# Editing a minibinder against a Bacillales AAA+ ATPase domain

The surface this binder covers is made mostly of loops, with a little helix and strand, and mixes hydrophobic side chains with charged ones. It belongs to an AAA+ ATPase domain-containing protein from Bacillales. Every structure and binding effect described here is a prediction, and none has been measured.

The target sequence is: MNSTFFLLSGKPRIGKSTLIKQIIHEIGVDRCGGFYTEEVTNFDDRIGFRCVSMDGESVDIANVESCSATRVGRYGVNVEEFDLFAKDILQGALRTKDIIVIDEIGYMQMFSHSFKKNVQDIFSGNKVVLGTIPLNRHPEMNIINNLKEANIITVDELSRDKIAEWLVREVLNVID

The starting binder, 64 residues long, is: NISKESLFELLNHLLLLMDLGELSYEEAEAIIKEKGYDSVDDIDDDDIDEIMDAFDEFVEEENQ

In silico complex, binder last:
């Protein structure tokens, strides 16, 4: 199967988002839409997570100081704010870009109805998707019917650099 | 017996913490057994919030 959907999977903090940013840089940020996720830190302490679009717009999807009623561990999850961000960014990417970045199709993002809807729409199409998914998944993570058609690449410490090089070539071969 | 809705809520909470690297499967299993249950399927709906709070408390203690 020759899928245009490329999903990175791996253990927490294996560097999936760093790998995504590396690939985007080599392909060209202006060719990409969507968003990636960064840790928010205070010195060395992780205090939250921020989603950043290719155009530099951002939202704190989770933070220790958040007053959200939706809480997991030490974080409040800013569902409403992320919902608006995801709708605007993913709809815009689907309209205007050949490559859509989604980091991460994950449990935190799944609180958002707009995210789930737009991911399903994107995977119903034929654009290149460059994304990440959790290593440990349950049936509800099957929000996209095409997961069995996607290229799921497991990242480990030994393969990271080779995966980046391979993915850049694969993506460029599809769009060029 | 756990309802389908409560099971989804519990699993989403647990798997999110695992995806963040803040709780292991072994740690979650130990907490569930400490609360008197053999598995997630045995948890009463009335106790779901207490179990999720116990996960959160464990995670917070490890990060203080």
């Amino acid at each position: 199967m020759n899928s245009t959907f490329f999903l990175l999977s791996g253990k927490p903090r294996i560097g999936k988002s760093t790998l995504i940013k590396q690939i985007i840089h080599e392909i060209g940020v202006d060719r990409c839409g969507g968003f990636y996720t960064e840790e928010v830190t205070n010195f060395d302490d992780r205090i939250g997570f921020r989603c950043v679009s290719m155009d530099g717009e951002s939202v704190d999807i989770a933070n220790v100081e958040s007053c959200s009623a939706t809480r997991v561990g030490r974080y409040g999850v800013n569902v409403e704010e992320f919902d608006l961000f995801a709708k605007d960014i993913l709809q815009g990417a689907l309209r205007t870009k050949d490559i859509i970045v989604i980091d991460e199709i994950g449990y935190m993002q799944m609180f958002s109805h707009s995210f789930k809807k737009n991911v399903q729409d994107i995977f119903s199409g034929n654009k290149v998707v460059l994304g990440t998914i959790p290593l440990n998944r349950h049936p509800e993570m099957n929000i996209i019917n095409n997961l069995k058609e996607a290229n799921i690449i497991t990242v480990d410490e030994l393969s990271r650099d080779k995966i980046a090089e391979w993915l850049v070539r694969e993506v460029l071969n599809v769009i060029d | 017996n756990i309802s389908k809705e409560s099971l989804f809520e519990l699993l989403n909470h647990l798997l999110l913490l695992m995806d963040l690297g803040e709780l292991s499967y072994e740690e979650a299993e130990a907490i569930i057994k400490e609360k008197g249950y053999d598995s997630v399927d045995d948890i009463d709906d009335d106790d779901i919030d207490e179990i999720m709070d116990a996960f959160d408390e464990f995670v917070e203690e490890e990060n203080q």

The binder lays its first helix across the target, from the loop bearing H138 and E140, past Y107 and V72, to R46, F49 and Y75. Its E22, in the following loop, and D56 and N63, on the third helix, reach the target around G73 and R74. At each step a script edits the incumbent, the best design so far, and the result is compared with it. Edits always name binder residues.

Step 1. With L16Q+L17G, computed binding falls sharply. In the incumbent's first helix, L16 rests against the target's V72, Y107 and M108, and L17 also touches V72. The variant has no reliable pose, so its contacts are unknown. A polar amide probably suits this hydrophobic patch poorly, and glycine both removes a side chain and tends to weaken a helix.

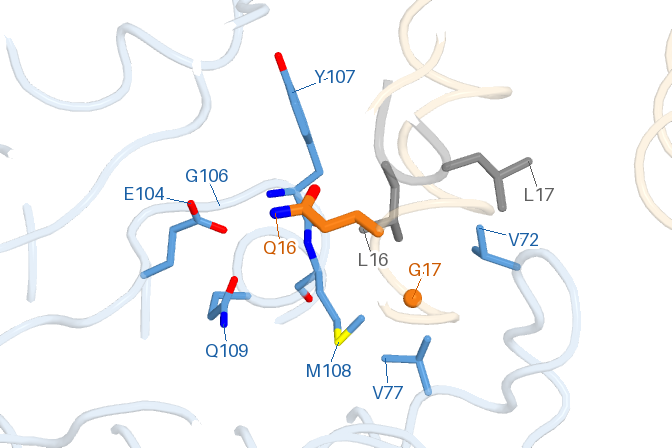
L16Q+L17G laid onto the earlier pose near target V72, Y107 and M108, with old side chains gray, new ones orange and target residues blue. Here and below, any dashes link polar atoms that lie close in one sampled model; only those that persist from model to model count as bonds in the text.

Step 2. H13M+E60D sends computed binding far down. The binder's H13 lies against target V72, while its E60, on the third helix, only grazes G73 and R74. The variant cannot be placed with confidence. Trading a ring for a flexible chain at the closer contact is a plausible cause, but the edits are not separated.

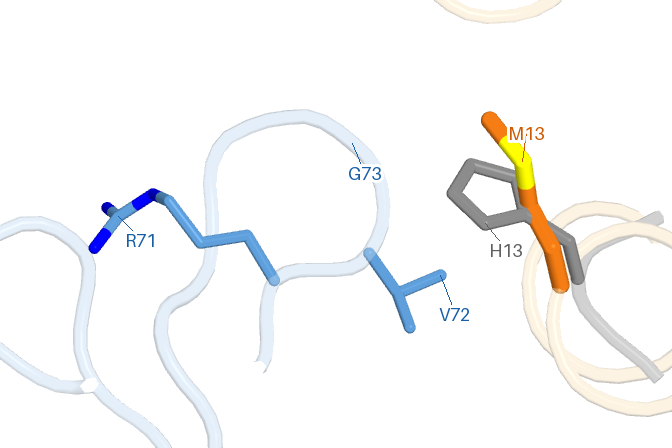
H13M beside target R71, V72 and G73.

Step 3. Computed binding goes down with N12D+D19E. Binder D12 keeps the contact with target Y107 and adds a hydrogen bond to H138. At binder position 19, the aspartate sits on target P134, close to the like charge of E104; glutamate keeps P134 and hydrogen-bonds to the L135 backbone. Binder D56 also gains target V72. These apparent gains do not explain the decline.

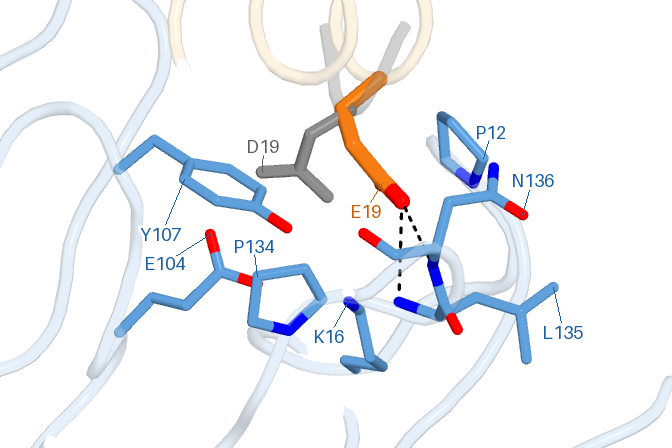
D19E among target E104, P134 and L135.

Step 4. L15V+M18W brings a large drop in computed binding. The incumbent's L15 touches target Y107 and N136, and its M18 shares N136. No dependable pose emerges for the variant. Valine may be too short to reach those partners and is less comfortable in a helix, while tryptophan may crowd the loop.

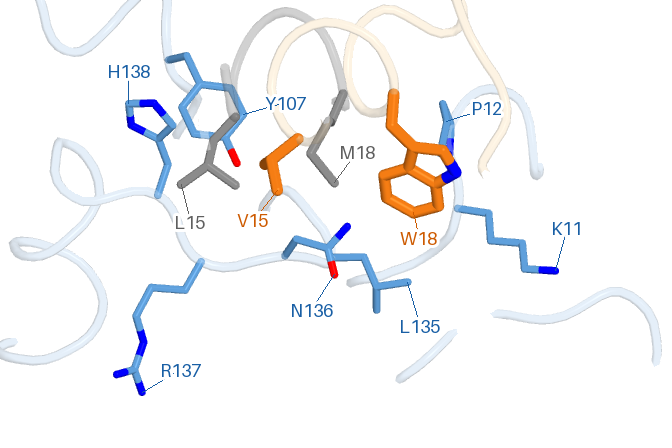
L15V+M18W near target Y107, N136 and H138.

Step 5. After E22N+N63Q, computed binding is about unchanged, and the incumbent stays. Binder E22 forms salt bridges with target R46 and R74 and a hydrogen bond with Y75, while binder N63 leans on R74. Neither replacement holds a steady contact, and the binder adopts another pose. The charge pairs may therefore help set the pose without being essential to predicted strength.

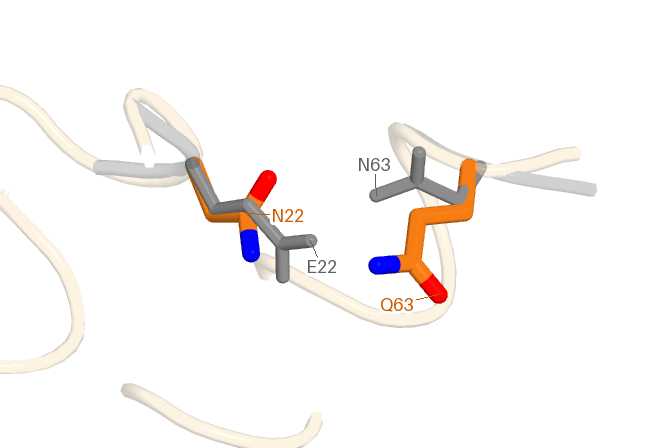
E22N+N63Q, with the old binder laid onto the new pose and no target residue near enough to draw.

Step 6. L17M+L20M lowers computed binding. Binder M17 still touches target V72. Like the leucine before it, M20 contacts target F49, Y75 and M108 and hydrogen-bonds through its backbone to R46, and it also reaches V72. Binder D56, however, stops packing against target G73. That loss or methionine's greater flexibility could contribute, but the contacts give no clear answer.

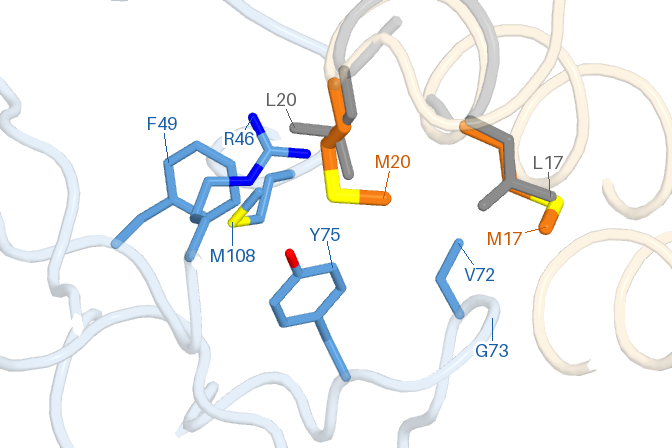
L17M+L20M against target R46, F49, V72, Y75 and M108.

Step 7. For D19L+D56A, computed binding goes down. The pose changes, and binder L19 meets target F111 instead of P134. Binder A56 has no steady partner, whereas the aspartate hydrogen-bonds to the backbone of target G73. Removing the like charge near target E104 looks helpful on paper, but here it comes with the loss of polar groups that may position the binder.

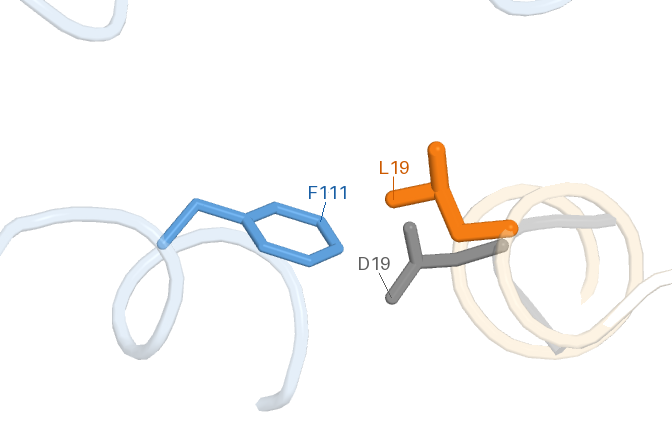
D19L by target F111, with the old binder laid onto the new pose.

Step 8. With L15Y+L16I, computed binding goes up, and both edits enter the incumbent. Binder Y15 retains target Y107 and N136 and extends along R137, H138 and P139. I16 keeps target V72, Y107 and M108 and adds F111. Nearby, binder F8 gains target H138, L11 gains P139, and the backbone of N12 hydrogen-bonds to H138. A broad ring along the loop and a branched side chain in the hydrophobic patch probably fit more closely, though their shares are unknown.

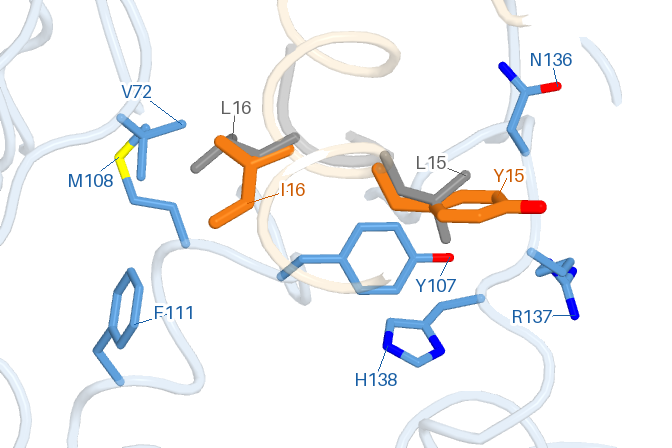
L15Y+L16I among target V72, Y107, M108, F111 and N136 to H138.

Step 9. D19Y+E22T takes computed binding down. In a changed pose, binder Y19 touches target F111 and M141 rather than P134, and T22 holds none of the glutamate's contacts with target R46, R74 and Y75. Since step 5 tolerates losing E22, suspicion leans toward position 19, where a bulkier hydrophobic group again ends up at F111. The incumbents differ, so this remains an inference.

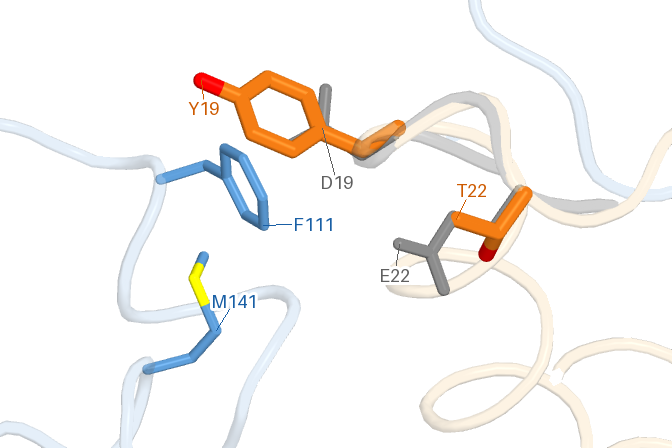
D19Y+E22T with target F111 and M141, the old binder laid onto the new pose.

Step 10. Computed binding declines with H13W+D56V. Binder W13 keeps target V72 and adds G73, but valine at 56 cannot make the aspartate's hydrogen bond to the G73 backbone and has no steady contact. Binder M18 also leaves target N136. As in step 7, losing D56 accompanies a decline, which suggests that its polar contact is useful.

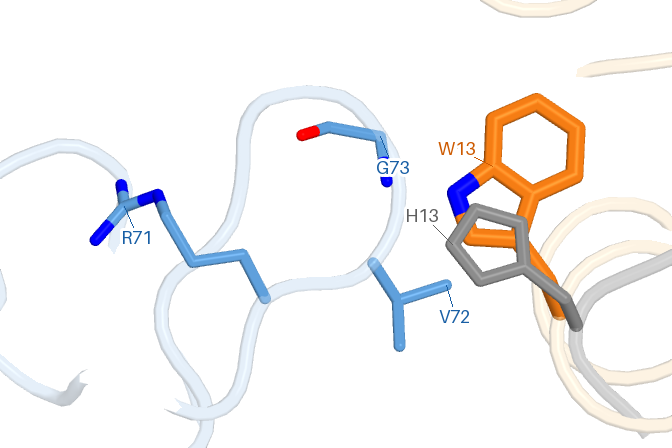
H13W beside target R71, V72 and G73.

Step 11. N12Q+M52I raises computed binding, and this variant becomes the incumbent. Binder position 12 gives up target H138; the longer glutamine hydrogen-bonds to the Y107 backbone and lies against F111. Binder L11 and Y15 gain target M141, while F8 loses H138 and E140, and L11 loses P139. Position 52, on the third helix, has no steady target contact before or after. The glutamine's reach is the more visible explanation, but I52 could act through the binder's fold.

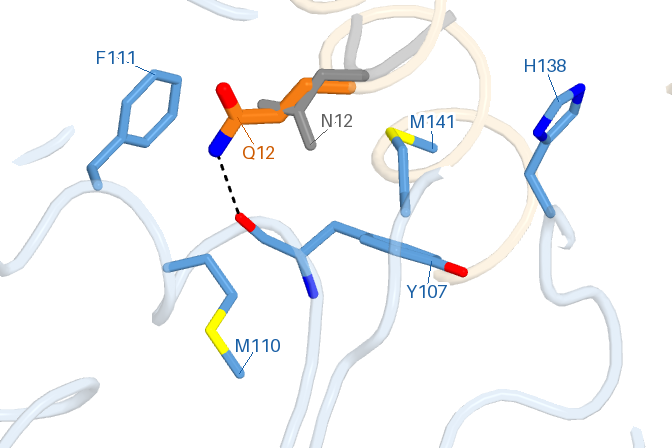
N12Q among target Y107, F111, H138 and M141.

Step 12. Under H13V+Y15K, computed binding plunges. Binder V13 still meets target V72, but K15 retains only Y107, abandoning the tyrosine's contacts with N136, R137, H138 and M141. Binder L11 loses target M141 as Q12 picks it up. A thin, charged chain probably cannot cover the loop as a flat ring does.

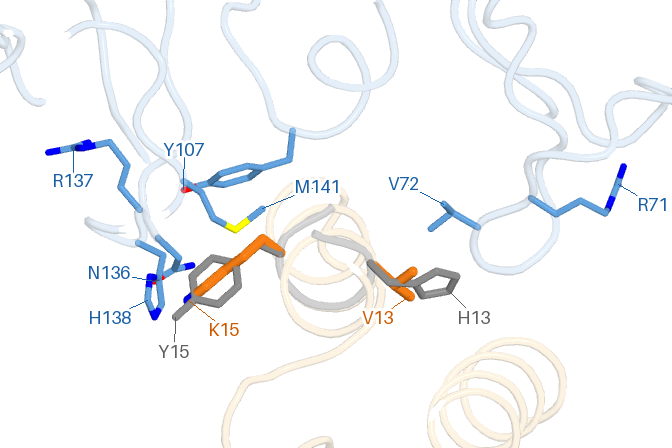
H13V+Y15K near target V72, Y107, N136 to H138 and M141.

Step 13. L20I+N63R leaves computed binding about level, and neither edit is kept. Binder I20 preserves the contacts with target F49 and Y75 and the backbone hydrogen bond to R46. Binder R63 still touches target R74 and forms a salt bridge with D45, but it also brings a like charge near R74. The attraction and repulsion may cancel.

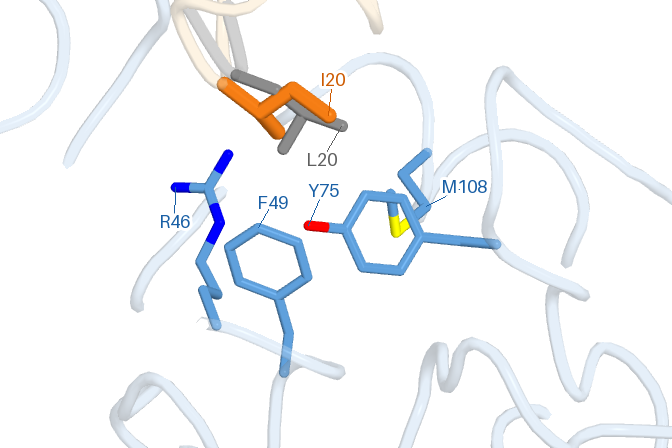
L20I against target R46, F49, Y75 and M108.

Step 14. With L11I+L17R, computed binding goes down steeply. Binder I11 still touches target H138 and M141, and R17 still touches V72. Elsewhere, binder Y15 loses target M141, and E22 loses its salt bridge to R74 and hydrogen bond to Y75. A positive charge beside hydrophobic V72, on an arginine-rich loop, may be unwelcome, and isoleucine's earlier branch could shift the helix.

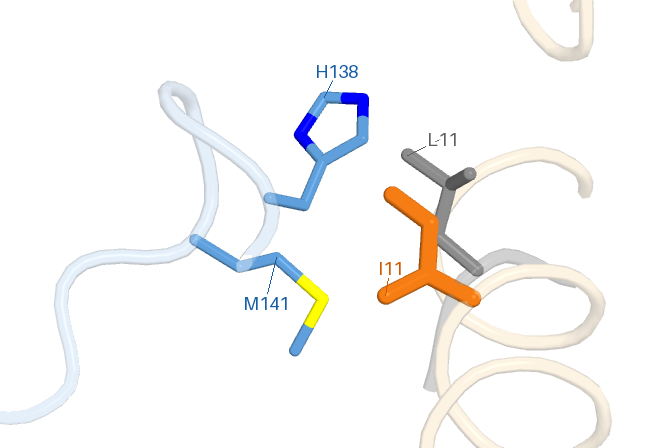
L11I next to target H138 and M141.

Step 15. L7A+Y15R cuts computed binding heavily. Binder L7 only brushes target E140, and alanine has no steady contact. R15, like the lysine in step 12, holds only target Y107, and binder L11 again loses M141. The same pattern with a different partner edit points to the lost tyrosine as the likely cause.

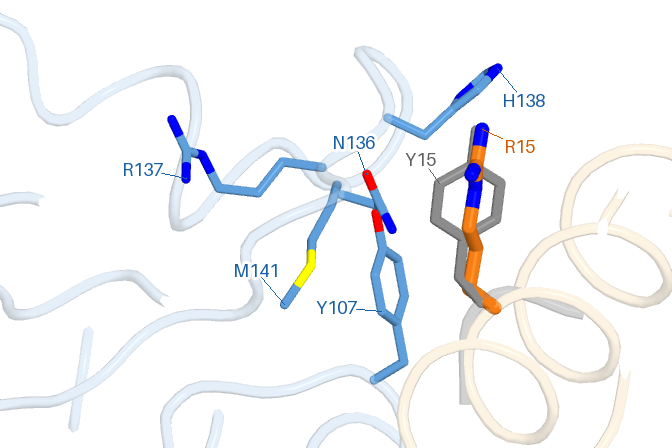
Y15R near target Y107, N136 to H138 and M141.

Step 16. Computed binding holds roughly steady with F8Y+L20I, so the incumbent stands. Binder Y8 rests on target M141 just as phenylalanine does, and its hydroxyl finds no evident partner. I20 again reproduces the leucine's contacts with target R46, F49 and Y75.

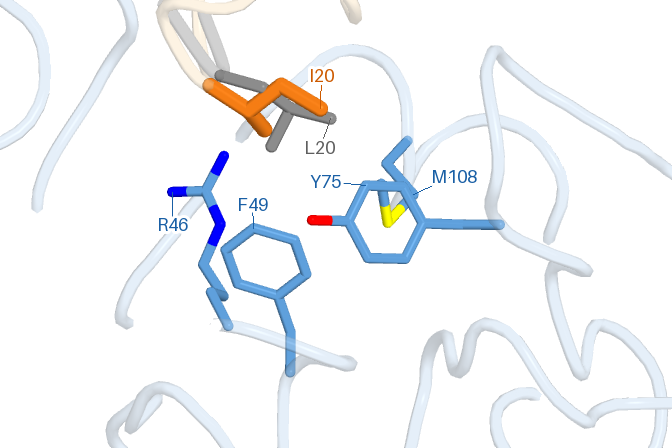
L20I beside target R46, F49, Y75 and M108.

Step 17. L20I+I31V makes little difference to computed binding and is not adopted. Binder I20 keeps the same target partners, and position 31, on the second helix, has no steady contact with either side chain. Binder M18 slips off target N136, suggesting that this contact contributes little.

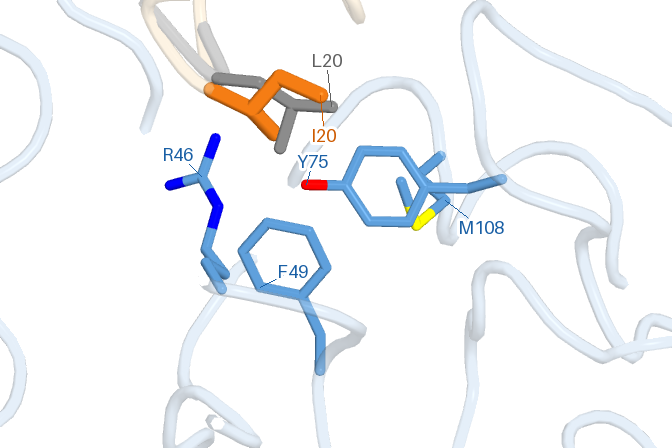
L20I with target R46, F49, Y75 and M108.

Step 18. With L20I+E22D, computed binding stays much the same, as does the choice of incumbent. Binder I20 behaves as before. The shorter D22 keeps the salt bridge to target R46 but no longer reaches R74 or Y75. As in step 5, shedding these contacts carries little apparent cost.

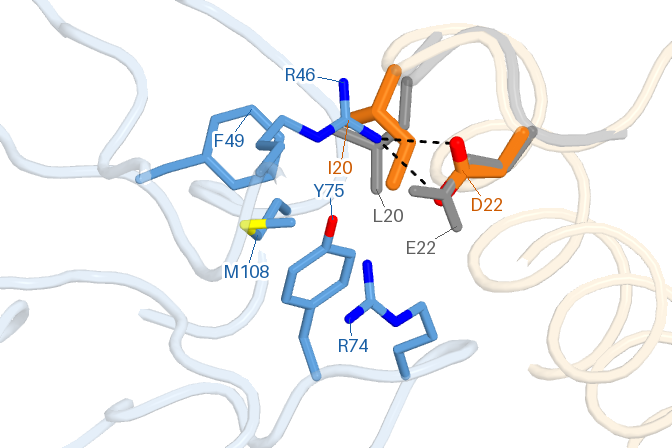
L20I+E22D near target R46, F49, R74 and Y75.

The best design overall comes from step 11 and carries N12Q+L15Y+L16I+M52I. Its computed binding is far above that of the starting binder, and its interface is predicted with confidence.

Its sequence is: NISKESLFELLQHLYILMDLGELSYEEAEAIIKEKGYDSVDDIDDDDIDEIIDAFDEFVEEENQ

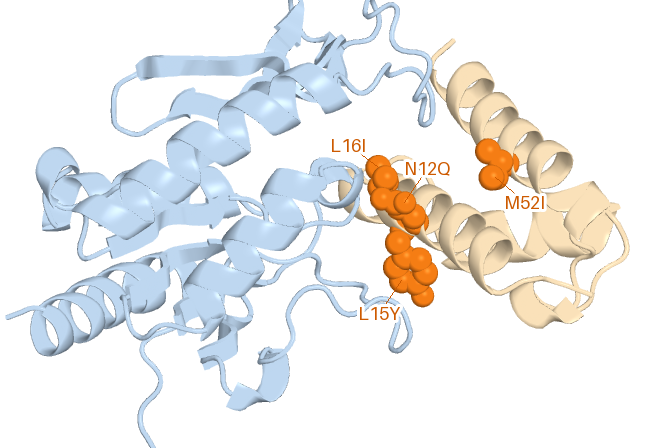
The final complex, with the target pale blue, the binder pale orange and side chains that differ from the start as orange spheres.

The predictions favor a helix anchored through binder positions 12, 15 and 16, although paired edits make each assignment an inference. Position 15 does best with tyrosine, spanning target Y107, N136 to H138 and M141. Position 16 suits a branched hydrophobic side chain against target V72, Y107, M108 and F111. Position 12 suits a neutral amide long enough to reach the target's Y107 backbone.

Around this center, the predictions favor keeping binder L11 on target H138 and M141, H13 and L17 on V72, D19 by P134, and D56 at the G73 backbone. There is more latitude at the edges, where binder position 8 accepts phenylalanine or tyrosine, 20 accepts leucine or isoleucine, and 22 and 63 tolerate some polar swaps. The changes to avoid, by these predictions, are a small or positively charged residue at 15, a polar one at 16, glycine or arginine at 17, and hydrophobic replacements for the aspartates at 19 and 56.